# Fitting an antibody to a Rhizobiaceae mobile element protein

How do you cover a protein surface that is oily in one place and charged right next door? Hydrophobic side chains gain from being buried, while polar ones give up water and need a partner in return. Our target, a mobile element protein from Rhizobiaceae, poses both problems across a helix, strands and the loops between them.

Here is the target, possibly one domain of the full protein: MEAVTLVLTVCLLSAPERCQEEILRLEDTGSVTQCMFRSVMYIAAWSEQHPALRVKKWHCKLPDIGRTI

And here is the starting antibody Fv: VH: QVQLQESGPGLVKPSETLSLTCTVSGFSVSSSSVHWVRQAPGKGLEWLGVIGKSILKIYNTPFTSRLTISVDTSKNQFSLKLSSVTAADTAVYYCARTERGVFDHWGQGTLVTVSS VL: EIVLTQSPDFQSVTPKEKVTITCRASQSVFGELHWYQQKPDQSPKLLIKHASTLESGIPSRFSGSGSGTDFTLTINSLEAEDAATYYCQQNFSTLYTFGQGTKLEIK

Predicted starting complex, target first:
Amino acid sequence: MEAVTLVLTVCLLSAPERCQEEILRLEDTGSVTQCMFRSVMYIAAWSEQHPALRVKKWHCKLPDIGRTI
Amino acid sequence: QVQLQESGPGLVKPSETLSLTCTVSGFSVSSSSVHWVRQAPGKGLEWLGVIGKSILKIYNTPFTSRLTISVDTSKNQFSLKLSSVTAADTAVYYCARTERGVFDHWGQGTLVTVSS
Amino acid sequence: EIVLTQSPDFQSVTPKEKVTITCRASQSVFGELHWYQQKPDQSPKLLIKHASTLESGIPSRFSGSGSGTDFTLTINSLEAEDAATYYCQQNFSTLYTFGQGTKLEIK
């Protein structure tokens, strides 16, 4: 089963135009639908670990097909 | 006070499963992230994976097929299992806690030797 | 994977001298870079968090600077007890990585 990824666009709180992508590989999440439902917990966990950054937007995708939701 | 302590067999045969336990105190297992990090003799630190809040698990890419990290909240214990070990898996294994992405407490480490 | 490359790998230094260790990340980690000290047969010990914040209980001779890809750990007046291996670590990626380490010895 290919791993679904949660792609976050994260930006500095102090300079909101400075942004970068972070990719979360979601073990045991085999569908984009499961990723969508679980994303709130993943985003909250990531945000807690990065107080100087914020998640501007996010999406789930399957590897190697390039499709974005 | 926050404490972490690794335990498990010091010798494991090739092709078998390395199994370690990290017993923690001074913090809630449900509120912190615990990682496993190893260090081969004379070498640097290698991050293996994490089990975080809400039982979210992330494993380092080379280990995704062999590594399992778990938690037993009733025992305040984290576990590591690494299957199909070889001599390359000989190392000191640490469990360590992060706060805000920073390793602020480490166990003392336990040496695991993979040898026939 | 974000690769952290430290420099130098090894340095022999005289007490009281200033020591500078660098860590370069293969992509920006913003300020999400931390420094650890490890003495022989001991666990790593946190020195500097988030590039420049000194951990409680760490002597003020230690300092950190940098952001993005280039980071520096400085020991302003080296003491004998500072002989150790130093590691940088980033947590911007969910795949945490460590630098390869810098070993300091006392002449």

Every structure and binding effect we discuss is computed, and nothing has been measured. Antibody residues carry the label heavy or light, and all others belong to the target. Numbering runs sequentially along each chain, without an antibody numbering scheme. Each mutant is built from the best design so far, which we call the reference, and compared with it.

## 1. Heavy L56F + light F92I

Relative to the reference, heavy L56F + light F92I weakens the predicted association. In the starting design, heavy L56 in CDR-H2 rests on target Y42, while light F92 in CDR-L3 lies against V10, Q20, W46 and L53. Both replacements stay hydrophobic, so shape may be the trouble. But the mutant's pose is too uncertain to show what happens, and we cannot separate the mutations. We keep the starting design.

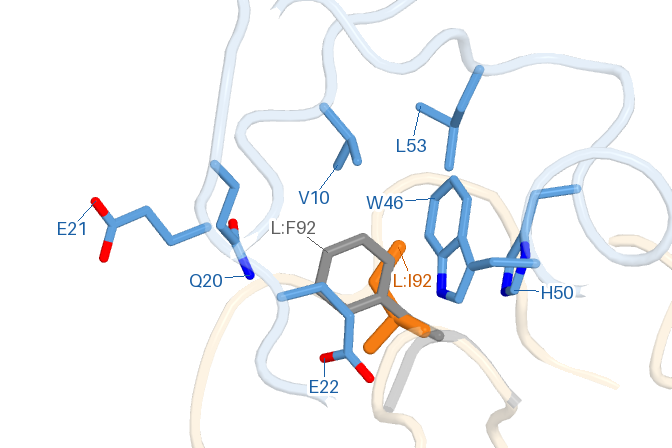
Light F92I, laid onto the earlier pose near target V10, Q20, W46 and L53, with the old side chain gray, the new one orange and target residues blue. Each close-up shows one of several predicted models, with close polar atoms joined by dashes; the text goes by what most predictions agree on, which may be fewer bonds.

## 2. Light T94S

Light T94S leaves predicted affinity about where it is. The threonine hydrogen-bonds to target E22 through both backbone and side chain, and it also touches L24. Serine keeps the hydroxyl and the bonds but loses the L24 contact. The methyl group therefore looks dispensable, although removing it gives us no reason to change the reference.

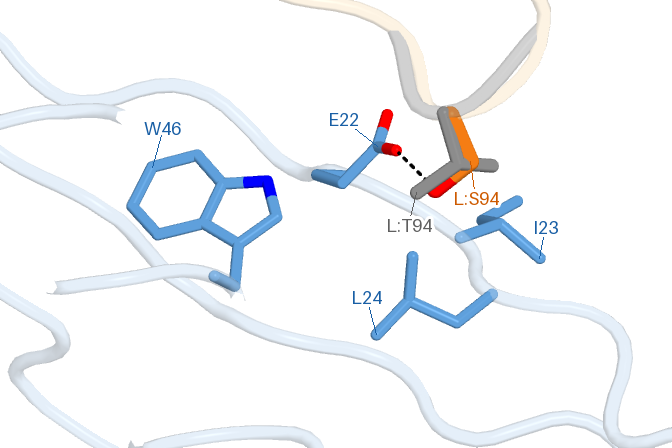
Light T94S beside target E22, L24 and W46.

## 3. Heavy G101L

Heavy G101L makes for a far worse predicted binder. The backbone of this CDR-H3 glycine hydrogen-bonds to target Q49. Having no side chain, glycine permits close approaches and unusual backbone angles, and leucine may interfere with either. That remains an inference, because the mutant cannot be placed reliably on the target.

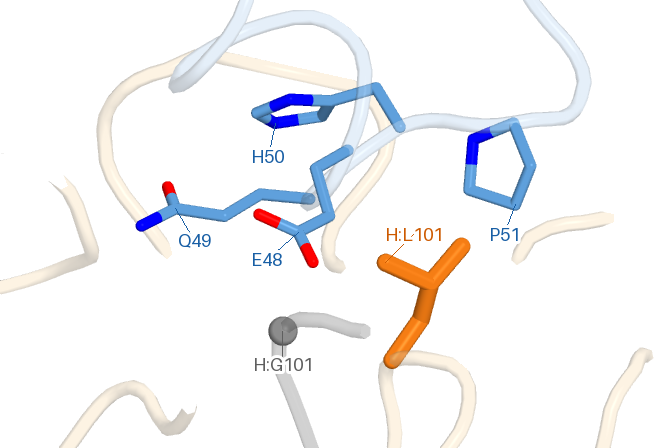
Heavy G101L near target E48, Q49, H50 and P51.

## 4. Heavy K57A + light T94P

In our calculations, heavy K57A + light T94P is predicted to weaken binding greatly. Heavy K57 has no lasting partner in the reference, whereas light T94 bonds to target E22. Proline has neither a hydroxyl nor a backbone NH, and it constrains the loop, so it is the natural suspect. Without a dependable pose or separate mutants, we cannot clear the alanine.

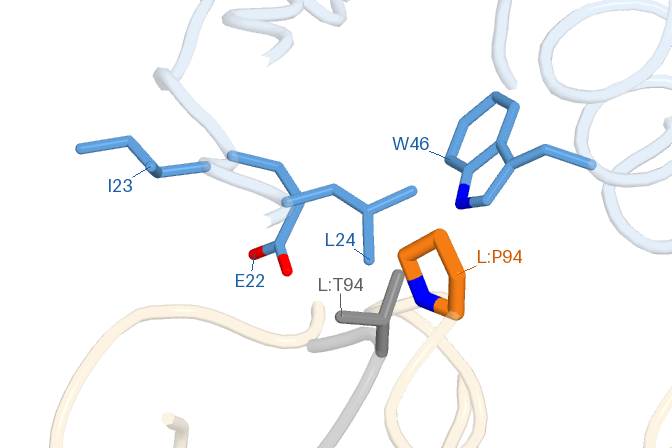
Light T94P beside target E22, L24 and W46.

## 5. Heavy G52Y + light E32Q

Compared with the reference, heavy G52Y + light E32Q greatly strengthens the modelled association. Heavy G52 makes no consistent contact, but the tyrosine reaches target A45, W46, Q49 and H50. Light position 32 loses its negative charge and moves from H50 to A52.

The whole pose shifts. Heavy S33 now meets Q49, heavy I55 meets M41 and heavy K57 meets D28, while light S28 and light F30 let go of Q20. An aromatic ring filling empty space along the helix is an attractive explanation, though removing an acid near an acid-bearing surface could also help. Both mutations go into the new reference.

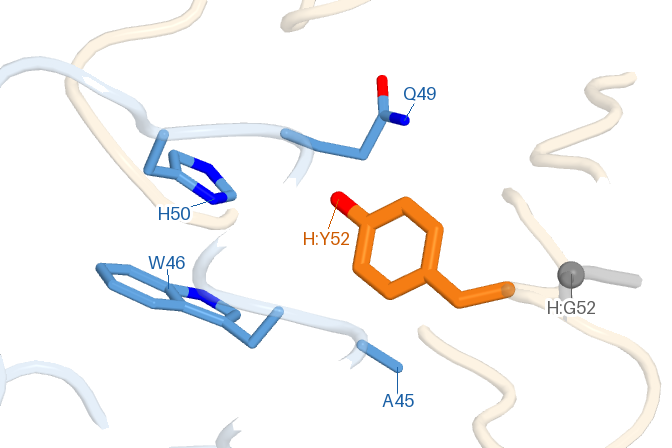
Heavy G52Y with target A45, W46, Q49 and H50.

## 6. Heavy L56I + light T94S

Heavy L56I + light T94S lowers the expected affinity. Heavy L56 now sits among target L24, Y42 and W46. Isoleucine, which branches closer to the backbone, lies against R38, M41 and Y42 instead, and heavy Y52 loses W46 and Q49. Light S94 still holds E22 but trades a hydrogen bond with W46 for one with Y42. Serine was tolerated on the earlier background, so isoleucine is the likelier cause.

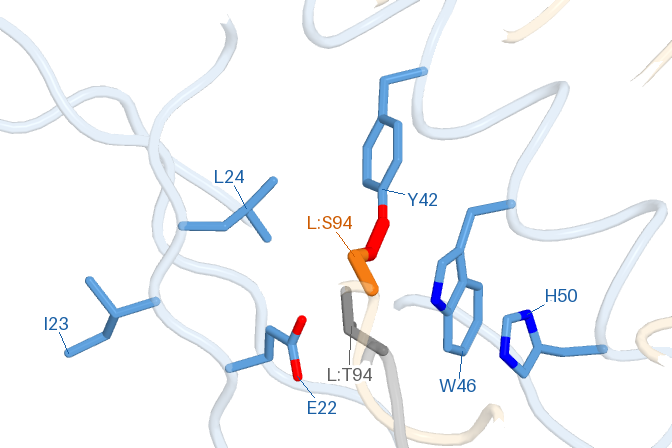
Light T94S among target E22, L24, Y42 and W46.

## 7. Heavy R100W

Against this target, heavy R100W gives a worse computed binder. The arginine lies against target P51 while its backbone hydrogen-bonds to Q49. Tryptophan gives up both and leans on E48. A broad, rigid ring apparently cannot stand in for a long, flexible side chain at the end of this helix, so the arginine stays.

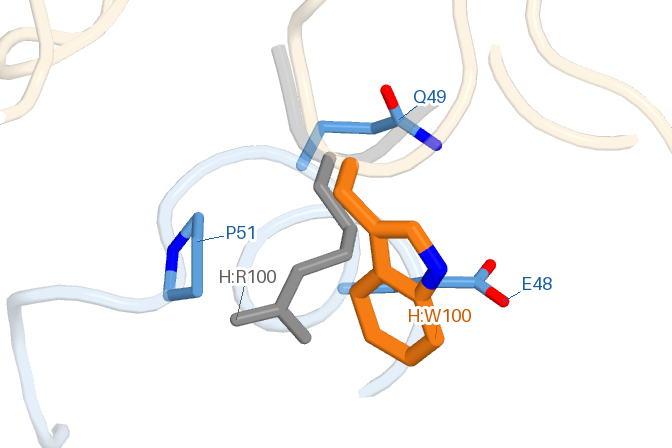
Heavy R100W near target E48, Q49 and P51.

## 8. Heavy I58F

Heavy I58F is predicted to weaken binding. Isoleucine fits against target L24, whereas phenylalanine only grazes R25. The antibody shifts, recovering light-chain contacts with Q20 but separating heavy Y52 from W46 and heavy K57 from D28. The larger hydrophobe seems to fit poorly here and to unsettle its neighbours.

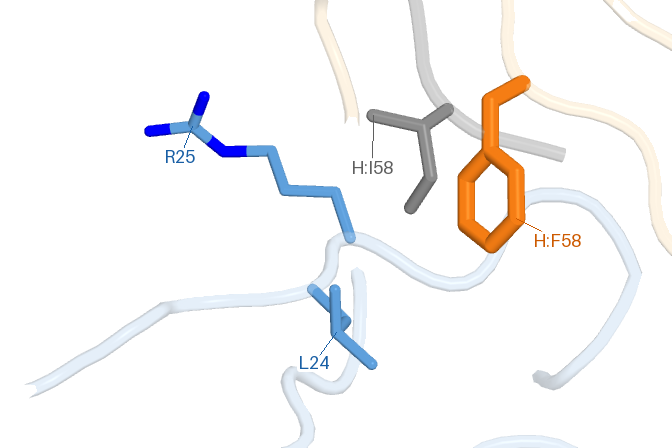
Heavy I58F beside target L24 and R25.

## 9. Heavy I55M

Relative to the reference, heavy I55M loosens the predicted association. Isoleucine covers target M41 and Y42 on the helix, and methionine finds no stable contact at all. The backbone bond from heavy R100 to Q49 also disappears. Both side chains are greasy, which suggests that isoleucine's compact shape, branched at the beta carbon, is what suits this spot.

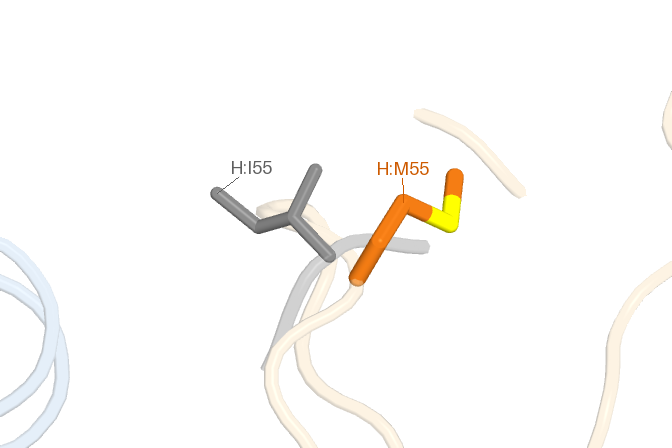
Heavy I55M, with the old binder laid onto the new pose and no target residue close enough to draw.

## 10. Heavy I55Q + heavy T98V

Heavy I55Q + heavy T98V sharply reduces modelled affinity. The glutamine keeps target M41 but loses Y42, and it brings a polar amide to a hydrophobic patch. Valine is about the size of threonine but lacks its hydroxyl, and the hydrogen bond from heavy position 98 to Q49 goes. The pose also moves, taking heavy Y52 off W46. Either chemical mismatch could contribute.

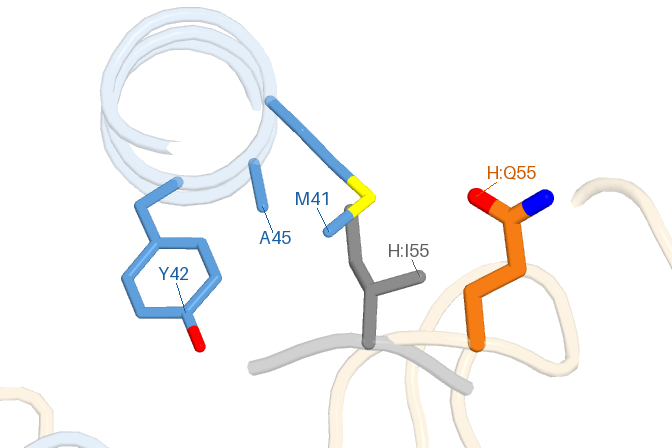
Heavy I55Q near target M41, Y42 and A45.

## 11. Heavy L56W + heavy R100Q

Heavy L56W + heavy R100Q makes for a poorer predicted binder. Tryptophan keeps leucine's contacts with target L24 and Y42 and adds L26 and A45, but it loses W46, as does heavy Y52. The glutamine stays on P51 without the backbone bond to Q49. Reaching new surface does not appear to repay these losses, though we cannot say which mutation costs more.

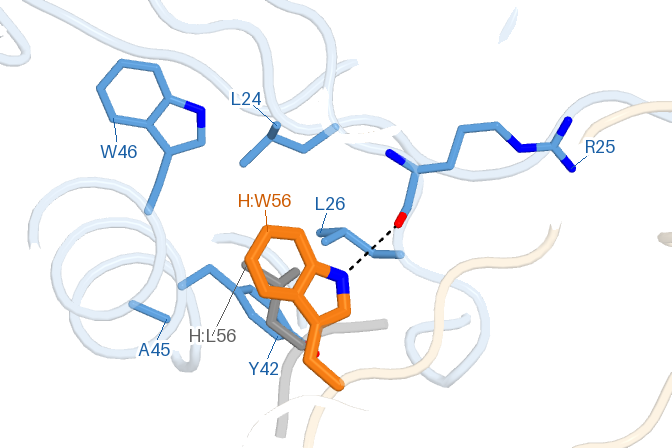
Heavy L56W among target L24, L26, Y42, A45 and W46.

## 12. Light Y96F

Our calculations predict that light Y96F strengthens binding. Both rings rest against target H50, and the only chemical difference is a hydroxyl. Perhaps that group pays a price for leaving water without finding a good partner. The contacts themselves do not explain the gain, and heavy R100 even loses its backbone bond to Q49. This mutant becomes the reference.

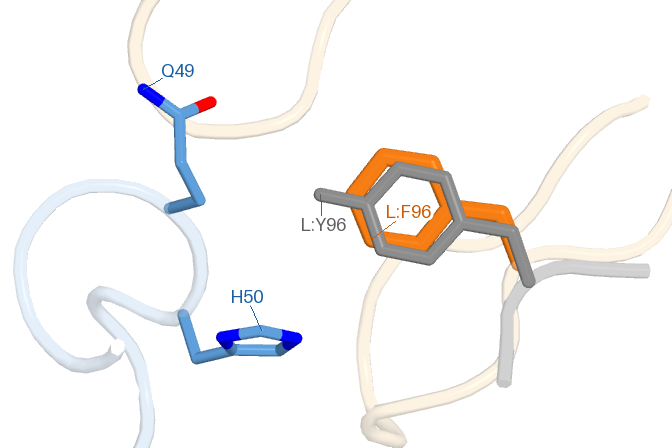
Light Y96F beside target Q49 and H50.

## 13. Heavy L56V + heavy K57F

Set against the reference, heavy L56V + heavy K57F greatly weakens the computed association. The shorter valine retains target Y42 but no longer reaches L24 or W46. Heavy K57, which had no steady partner at the start, by now forms salt bridges with E27 and D28. Phenylalanine cannot pair with those acids and merely brushes R25. We lose hydrophobic packing and charge pairing together, and both plausibly matter.

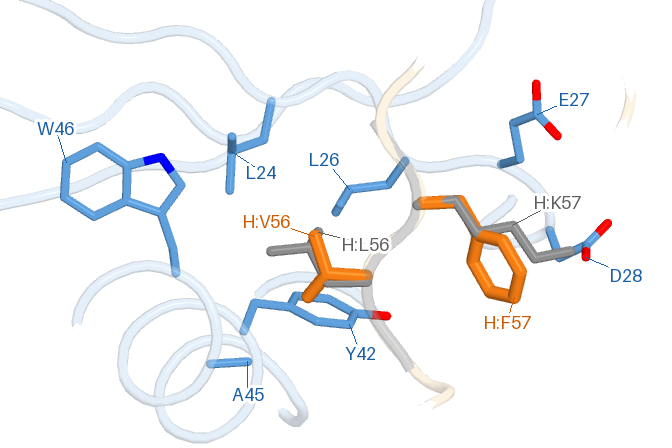
Heavy L56V + heavy K57F with target L24, E27, D28, Y42 and W46.

## 14. Heavy I55L + heavy R100N

Heavy I55L + heavy R100N brings a large drop in predicted affinity. Leucine loses isoleucine's contact with target M41, much as methionine did. Asparagine, far shorter than the arginine that lay on P51, only skims E48, Q49 and P51. The pose shifts, and heavy S33 releases Q49. This fits a need for shape at heavy position 55 and reach at heavy position 100, without isolating either.

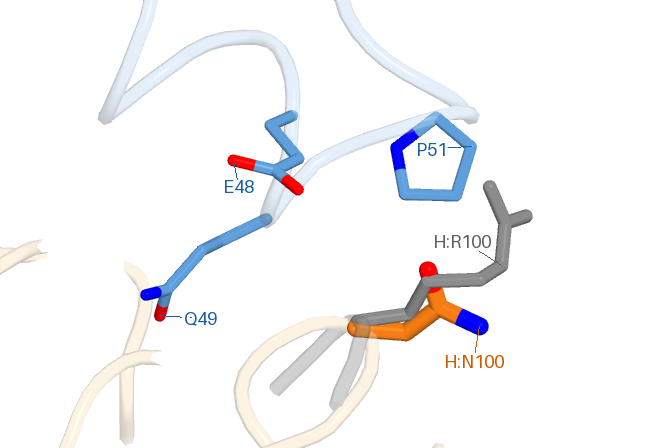
Heavy R100N near target E48, Q49 and P51.

## 15. Heavy K53R + light F30Y

Heavy K53R + light F30Y yields a better modelled binder. Arginine preserves lysine's salt bridge with target E48 and adds packing against A45. In CDR-L1, tyrosine sits on L12 just as phenylalanine did. Elsewhere, heavy Y52 and the backbone of light N91 gain hydrogen bonds to H50, and heavy I55 picks up Y42. The benefit may come from several small adjustments, and we carry both mutations forward.

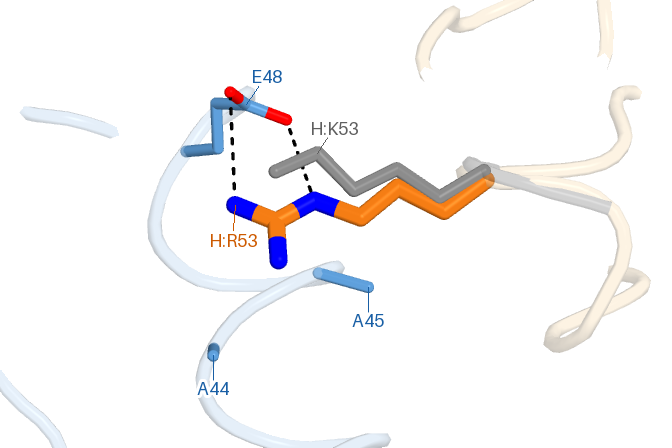
Heavy K53R beside target A44, A45 and E48.

## 16. Heavy Y59K + light N91Y

Heavy Y59K + light N91Y is expected to weaken binding. Heavy Y59 lies against target E27 and hydrogen-bonds to it. Lysine substitutes a salt bridge, but heavy K57 loses its own bridge to that acid, so the lysines may be competing. Meanwhile, light N91 bonds to the backbone of Q49 and, through its own backbone, to H50. The bulkier tyrosine makes neither bond and scarcely meets the target.

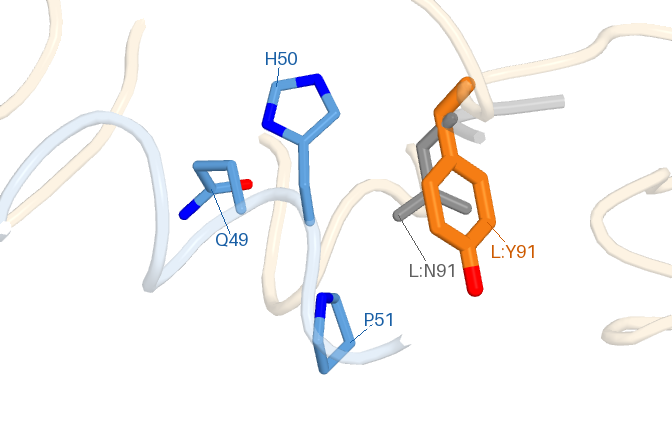
Light N91Y near target Q49, H50 and P51.

## 17. Heavy R53K + light T94S

Relative to the reference, heavy R53K + light T94S leaves the predicted association essentially unchanged. Lysine keeps both target A45 and the salt bridge with E48, and serine keeps the hydrogen bonds to E22 and W46. Charge and hydroxyl seem to be what count. This hints that light F30Y contributed in mutant 15, although the present mutations could be offsetting each other. The reference stands.

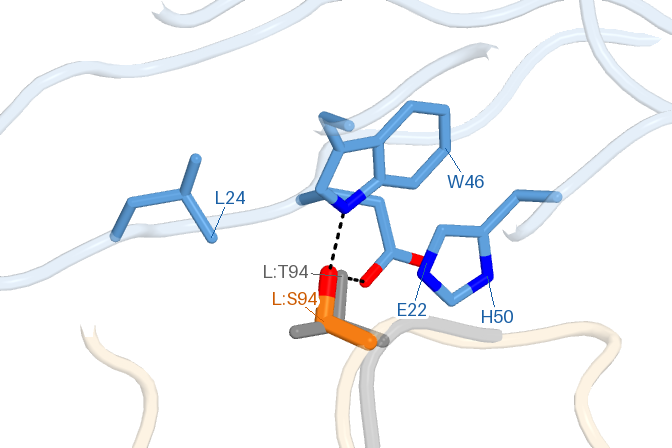
Light T94S with target E22, L24, W46 and H50.

## 18. Heavy E99Y + heavy G101Y

Heavy E99Y + heavy G101Y severely weakens computed affinity. Heavy E99 hardly reaches target Q49, and its replacement finds no regular partner. Heavy Y101 presses against Q49 and P51 but forfeits glycine's backbone hydrogen bond, while heavy Y52 comes away from A45 and W46. Taken with mutant 3, this suggests that bulk at heavy position 101 is disruptive, though the other tyrosine may share the blame.

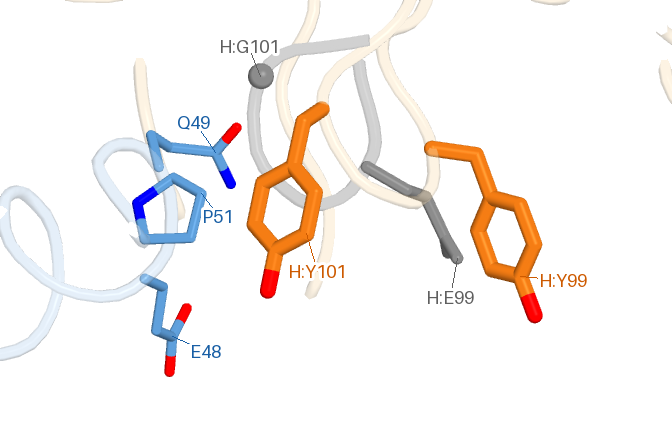
Heavy E99Y + heavy G101Y near target E48, Q49 and P51.

## What this target asks of a binder

The best design overall is mutant 15, which carries heavy G52Y + heavy K53R + light F30Y + light E32Q + light Y96F. It is predicted to bind far better than the start, and its interface is modelled with confidence.

Here is its sequence: VH: QVQLQESGPGLVKPSETLSLTCTVSGFSVSSSSVHWVRQAPGKGLEWLGVIYRSILKIYNTPFTSRLTISVDTSKNQFSLKLSSVTAADTAVYYCARTERGVFDHWGQGTLVTVSS VL: EIVLTQSPDFQSVTPKEKVTITCRASQSVYGQLHWYQQKPDQSPKLLIKHASTLESGIPSRFSGSGSGTDFTLTINSLEAEDAATYYCQQNFSTLFTFGQGTKLEIK

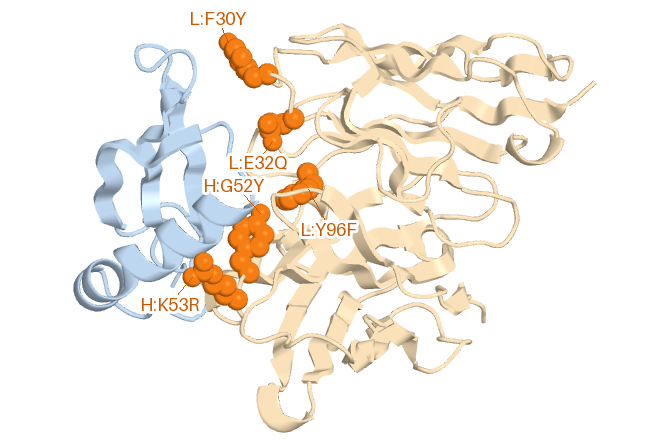
The whole final complex, with the target pale blue, the binder pale orange and side chains that differ from the start as orange spheres.

So how do we cover this mixed surface? For its oily parts, the predictions favor a closely fitted CDR-H2. Heavy Y52, which arrived together with light Q32, spans target A45, W46, Q49 and H50. Heavy I55, heavy L56 and heavy I58 cover L24, M41, Y42 and W46 between them. Aromatic rings continue the coverage, with light Y30 and light F92 on L12, and with phenylalanine preferred to tyrosine at light position 96, against H50.

For the polar parts, they favor matched partners: arginine or lysine at heavy position 53 for E48, heavy K57 for E27 and D28, and threonine or serine at light position 94 for E22. Around Q49 and P51, they favor keeping the small hydrogen-bonding residues heavy T98, heavy G101 and light N91, along with the long side chain of heavy R100.

What they disfavor is bulk at heavy position 101, reshaping of the aliphatic residues in CDR-H2, and combinations that strip away hydrogen bonds or salt bridges. On this surface, even exchanging one hydrophobic side chain for another can cost predicted affinity.